The target was a bacterial LamG domain-containing protein, and the binder was a nanobody. Every structure and binding outcome here was a prediction, with no affinity measurement behind it.

Target sequence: MNGLELWLRSDMGVVAKQGRVSRWLDQSGHGRDGIMDSAPKQPALIAAALNALPVVRFDGAQSLYLKTPLQPEAFTVFVVGKNNERDETFSMILGPGGNLPNNQLRWENGSEVLAVGRGNDLPAVRTSVGDTRAYHLLTARYDGTTLDIHMNGDLAGSHKVKTTGPWVLAQVGAYFSEAYGKADLAEVLIYSQAFPAAERASVEAELKSWYGLR

Starting nanobody, numbered sequentially rather than by an antibody scheme: EVQLLESGGGEVQPGGSLRLSCAASGFTFGGYWMSWYRQAPGKQREWVSTIRRSGRTHYAESVKGRFTISRDNAKNTLYLQMSSLRAEDTAVYYCAKIRGLVLAKSPSDVDYWGQGTLVTVKP

This is the structural model for those sequences.
């Protein structure tokens, strides 16, 4: 078991009515489906947006809550998507589903990724990654001590992170009801282990080939 | 409901060839990595070959150069072309649907198994 905990893909398991996504079914076998019952808060399914494949679009007011939160001690997160926020501010990718703990992964200022650690006292970890407003592959890998951020397979930053418990991830596209993303998301995978470099690179190569990324 | 139905097994002489097929239904076939495994009597089930959703292929060292995995996504069918068969290739061969995007060769990484097809290579 290689620790696959969440697998959201835009090309299958997206339940939509009139282009509005009420459920994004988890393909990992763990049943952590992304759910939004309120139609105004449902993201959009956009056909043929990336390499002739669809994306799920969040436009600053939408999110999906995971049916069951995940709380990995160590992790490797893969995100294929695009930051659609044009202002010099944040755009949410993943959040905890509540006010606490303050765990999140987000784009920042068009060129950075911010990961906020566990609990209220952990510092934000900010990494310069390049242009997030083009489709890209983002990888966040945490081994219990060090958080690495890769952009399109290249190491963009490596940070020592003090933590007092697991990351709690339960929401896509928002941090609770307080912060939202403008994002196209094509695929999200979360593994409950910090992949060695070869295994990480192999998954990154597969995703880049599938979506036609450089 | 996921179904994986293997066919093409049988008896062959050493050095012979067989083509195994696996008809898949109940899921979007082209979106998944697919594998062949085999199990000889009294042995653990072992990985033979994987084909990724991209079409990229991988082989166990014991079959490299003799076996070819392929897929036809339009027909929802996985294939294993076996040539230069040896007595050691005698086993039940299983079609397998793989969970995730990691080449893990353990049977525990398999999402669904087929029923198997017997290949017997005469001594």

The site joined the target's N-terminal region, a strand surface bearing Trp7, Arg9, Glu187, Leu189 and Tyr191, and a helix bearing Glu206, Leu207 and Trp210. The nanobody's CDR1 lay against target Trp7 and Met12, CDR2 faced the helix, and CDR3 reached the hydrophobic residues between helix and strands.

Step 1 combined Arg53Trp in CDR2 with Leu101Phe and Val102Ser in CDR3. Arg53 had formed salt bridges with target Glu187 and Glu206, Leu101 had sat among target Trp7, Leu189 and Leu207, and Val102 had touched target Tyr191 and Phe195. The variant was a poorer predicted binder than the start. It could not be placed reliably, and no single mutation could be blamed.

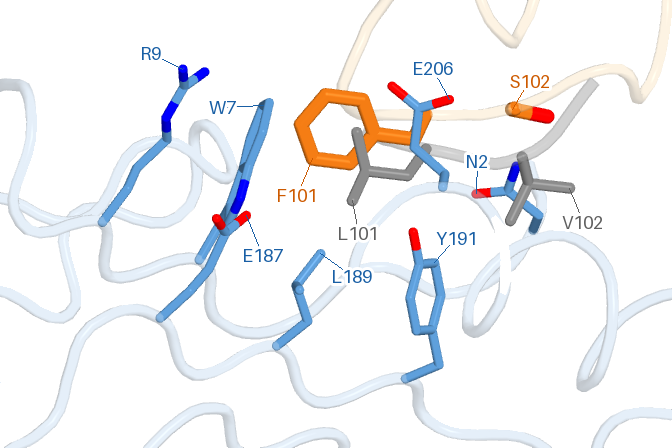
Leu101Phe and Val102Ser near target Trp7, Leu189 and Tyr191, with old side chains gray, new ones orange and target residues blue. Each close-up shows one of several predicted models, with close polar atoms joined by dashes; some don't hold up in repeat predictions, and the text doesn't count them.

Step 2 tried Arg52Met in CDR2, where arginine had hydrogen-bonded to target Ser202 and paired with Glu206. Binding was predicted to weaken. No dependable pose emerged, perhaps because this design relied on polar contacts that methionine could not supply.

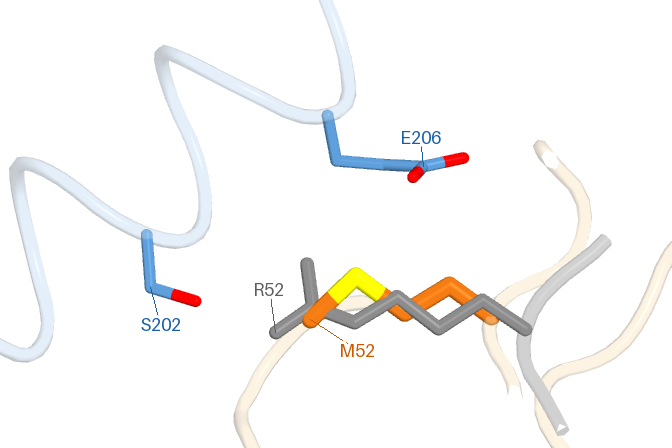
Arg52Met beside target Ser202 and Glu206.

Step 3 made Arg99Lys in CDR3. The arginine had rested against target Leu4 and Ser28, hydrogen-bonding to the latter's backbone. By the model, the variant was less likely to bind. Its placement was uncertain, suggesting that charge alone did not replace arginine in this setting.

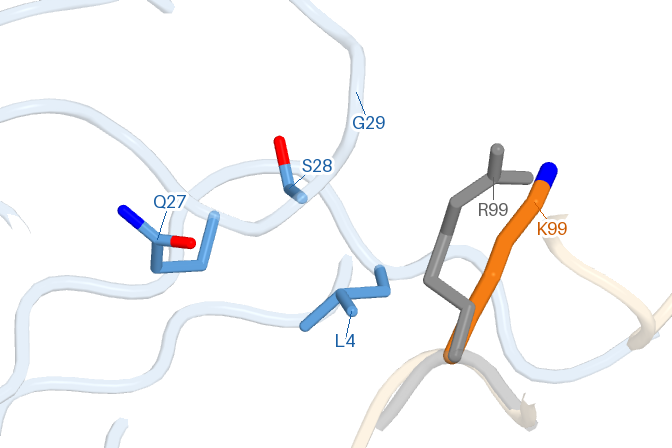
Arg99Lys near target Leu4, Gln27 and Ser28.

Step 4 introduced Gly100Tyr at a CDR3 glycine that had only grazed target Leu4, Trp7 and Tyr191. This was expected to reduce affinity. The complex was poorly defined; the ring may have crowded the loop or altered its turn.

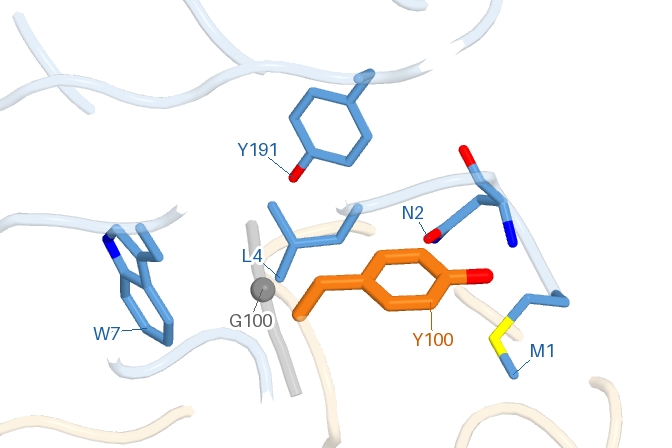
Gly100Tyr, overlaid on the earlier pose, near target Leu4, Trp7 and Tyr191.

Step 5, still from the starting design, was Ser54Val in CDR2, where serine had lightly touched target Glu206. The variant was predicted to bind more tightly and became the best design so far. Valine lay against target Glu206, Ser209 and Trp210, probably helping by covering more of the helix.

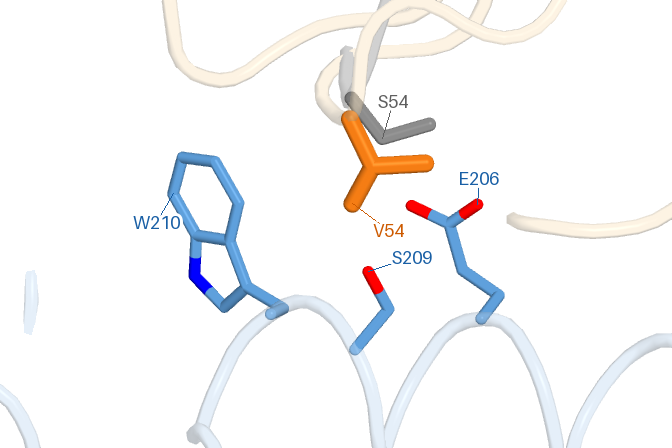
Ser54Val beside target Glu206, Ser209 and Trp210.

Step 6 tested Leu101Tyr. Leucine had contacted target Trp7, Leu189, Glu206 and Leu207, with its backbone hydrogen-bonded to Tyr191. Predicted affinity was about unchanged, and leucine stayed. Tyrosine kept the packing and hydrogen-bonded to target Glu187, but binder Arg53 lost its salt bridge to that residue and binder Val54 lost some helix contact. The gains and losses plausibly cancelled.

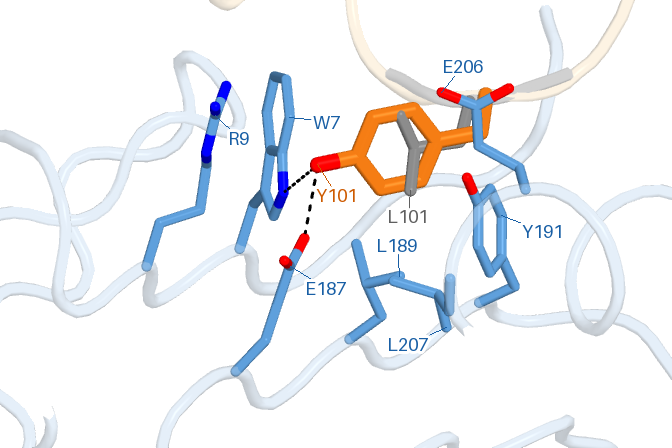
Leu101Tyr among target Trp7, Glu187, Leu189 and Leu207.

Step 7 made Arg53Gln. Arginine had bridged target Glu187 and Glu206 and leaned on Trp210, despite the like charge of target Arg9 nearby. The result was a far poorer predicted binder. It had no reliable pose, consistent with a neutral amide being unable to replace the salt bridges.

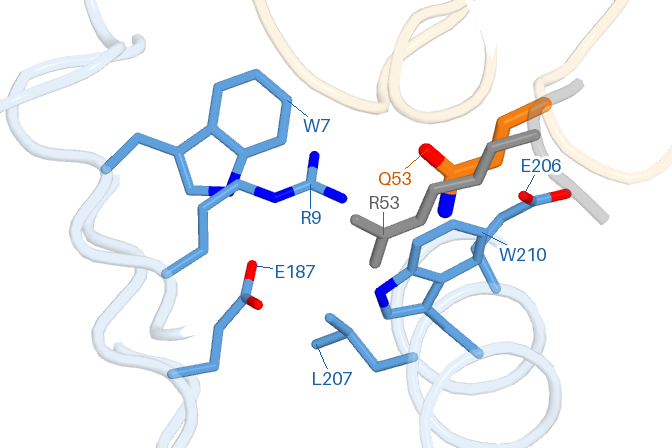
Arg53Gln near target Arg9, Glu187, Glu206 and Trp210.

Step 8 brought in Val102Trp, where valine had nestled against target Asn2, Tyr191, Phe195 and Glu199. The model made binding far less likely. No clear arrangement was found, and the indole may have been too large for the space.

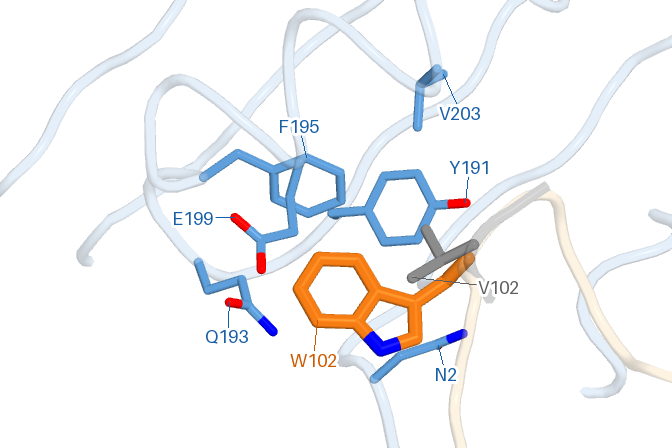
Val102Trp near target Tyr191, Phe195 and Glu199.

Step 9 was Leu101Glu, at the leucine lying on target Trp7, Leu189 and Leu207. Affinity was expected to fall sharply. The pose was unresolved, but burying a carboxylate in a hydrophobic patch near target Glu187 and Glu206 was probably costly.

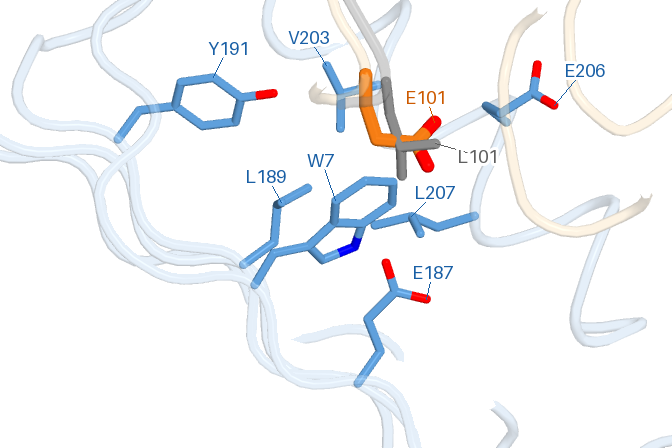
Leu101Glu among target Trp7, Glu187, Leu189 and Glu206.

Step 10 combined Trp33Asn in CDR1, the reversion Val54Ser, and Arg99Lys. Trp33 had packed against and hydrogen-bonded to target Glu206, Val54 had covered the helix, and Arg99 had met target Leu4 and Ser28. This was a better predicted binder, and all three mutations were carried forward. Asn33 only brushed target Glu206, which now took hydrogen bonds from the backbone and side chain of binder Ser54 and lost its salt bridge to binder Arg52. The backbone of Lys99 bonded to target Asn2. Removing the indole may have let CDR2 settle differently, although no mutation could be credited separately.

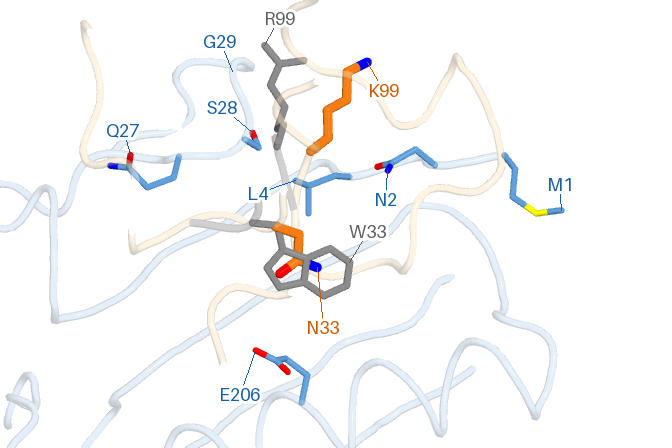
Arg99Lys and Trp33Asn with target Asn2, Leu4, Ser28 and Glu206.

Step 11 applied Asn33His, Ser54Gly and Gly100Asn. Of the old residues, only Ser54 had made firm contact, through its bonds to target Glu206. Much weaker binding was predicted. His33 packed against that glutamate, but Gly54 made no hydrogen bonds to it, Asn100 scarcely touched the target, and binder Leu101 lost its backbone bond to target Tyr191. The lost hydrogen bonds likely outweighed the added packing.

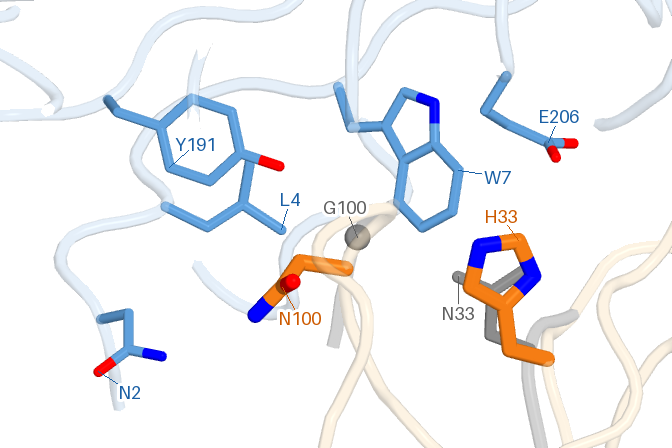
Gly100Asn and Asn33His with target Trp7, Tyr191 and Glu206.

Step 12 tried Arg56Tyr in CDR2, where arginine had touched target Ala205. The variant was about as likely to bind, by the model, and was not kept. Tyrosine lay on target Ser209 instead, apparently trading one peripheral contact for another.

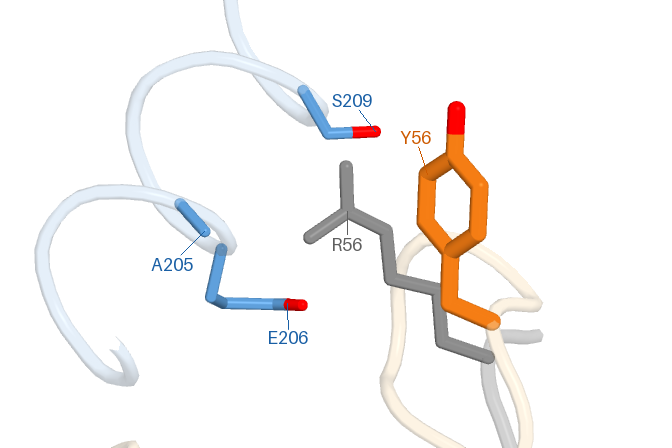
Arg56Tyr beside target Ala205 and Ser209.

Step 13 made Arg53Lys at the arginine linking target Glu187 and Glu206. This was expected to reduce affinity greatly. The variant could not be positioned with confidence; lysine kept the charge but probably could not span both carboxylates as the broad guanidinium group had.

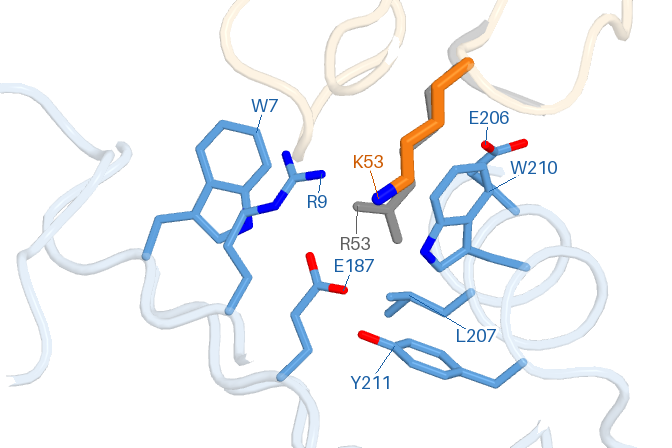
Arg53Lys, overlaid on the earlier pose, near target Glu187, Glu206 and Trp210.

Step 14 returned to Arg52Met, now on the step 10 design, where arginine hydrogen-bonded to target Ser202 and rested on Glu206. Tighter binding was predicted, making this the best design so far. Methionine kept the packing on target Glu206 without the hydrogen bond. Unlike in step 2, there was no salt bridge left to lose, which may explain why the mutation was tolerated. The contacts did not explain the gain itself.

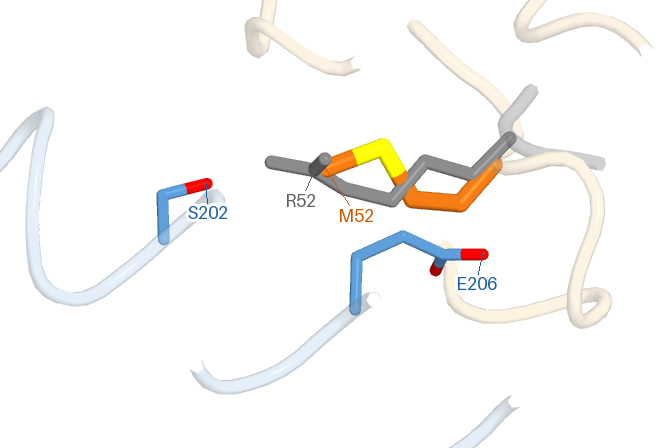
Arg52Met with target Ser202 and Glu206.

Step 15 combined Gly30Asn and Gly31Lys in CDR1 with Gly100Glu. Gly30 had skimmed target Trp210, the Gly31 backbone had bonded to target Arg9, and Gly100 had lain near target Trp7. The variant was far less likely to bind, by the model. It took a different pose, with Lys31 on target Thr89, Glu100 bonded to target Asn102, and Asn30 lacking a stable partner. The original fit presumably could not accommodate at least one new side chain.

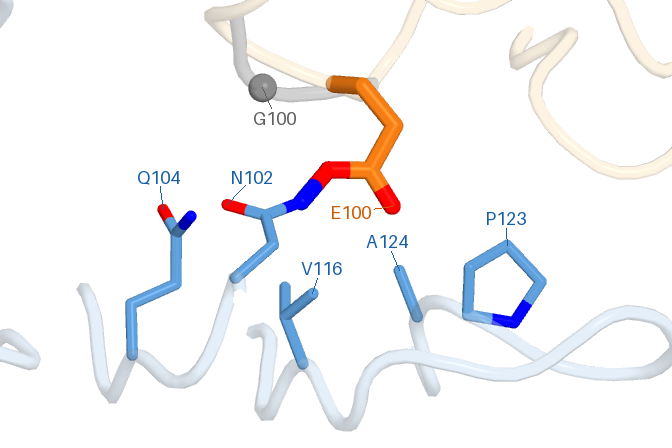
Gly100Glu near target Asn102 and Gln104, with the earlier binder overlaid on the variant's pose.

Step 16 repeated Arg53Lys with Met52 in place, the arginine still contacting target Glu187, Glu206 and Trp210. Again it gave a far poorer predicted binder. No trustworthy pose appeared, supporting the inference that arginine's shape mattered as well as its charge.

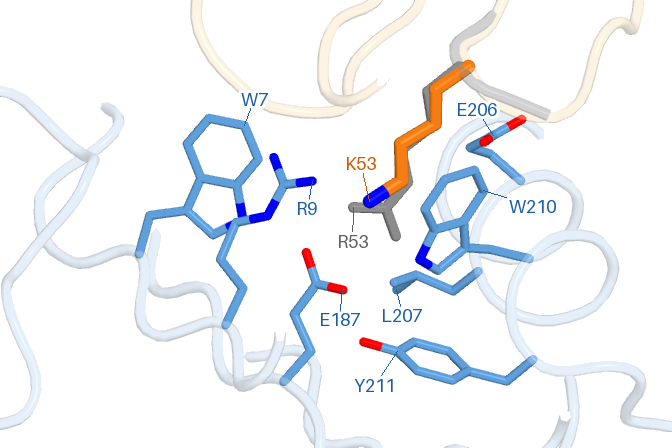
Arg53Lys, overlaid on the earlier pose, with target Arg9, Glu187 and Glu206.

Step 17 tested Gly100Phe at the glycine skirting target Leu4, Trp7 and Tyr191. The variant was predicted to bind much more weakly. Phenylalanine reached target Leu4, and some helix contact was gained, but binder Tyr32, Leu101 and Val102 lost their packing on target Trp7, Leu189 and Tyr191, respectively. The ring seemed to lever these residues off the strands.

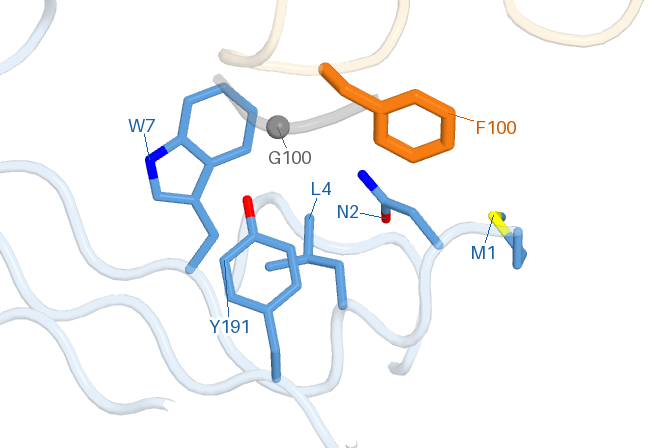
Gly100Phe near target Leu4, Trp7 and Tyr191.

The best design overall came from step 14. It carried Trp33Asn, Arg52Met and Arg99Lys, had a confidently modelled interface, and was a far better predicted binder than the start.

Final sequence: EVQLLESGGGEVQPGGSLRLSCAASGFTFGGYNMSWYRQAPGKQREWVSTIMRSGRTHYAESVKGRFTISRDNAKNTLYLQMSSLRAEDTAVYYCAKIKGLVLAKSPSDVDYWGQGTLVTVKP

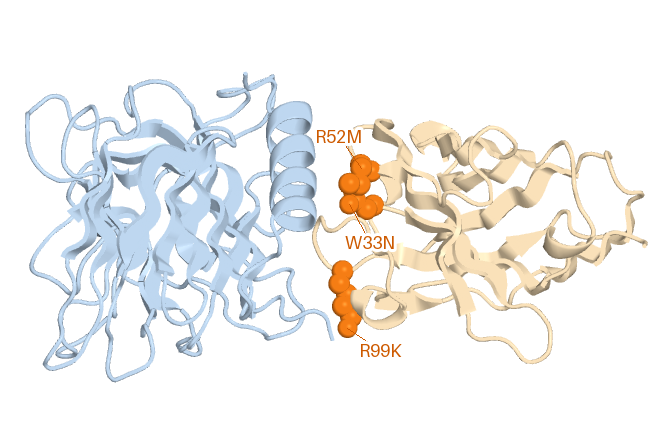
The final complex, with the target pale blue, the binder pale orange and side chains that differ from the start as orange spheres.

Against this target, the predictions favored a binder with arginine at 53, bridging target Glu187 and Glu206, and a hydrophobic residue at 101, covering target Trp7, Leu189 and Leu207. Leucine and tyrosine served about equally there. They also favored compact valine at 102 against target Tyr191 and Phe195, and glycine at 100, where every variant with a side chain fared worse. Binder Gly31 and Tyr32 supplied CDR1 contacts, while position 56 accepted arginine or tyrosine.

Other preferences depended on context. Valine at 54 helped the starting design, but a hydrogen-bonding serine served alongside Asn33 and Lys99, and Met52 helped only in that later setting. The predictions argued against lysine or glutamine at 53, a negative charge at 101, and added bulk at 100 or 102.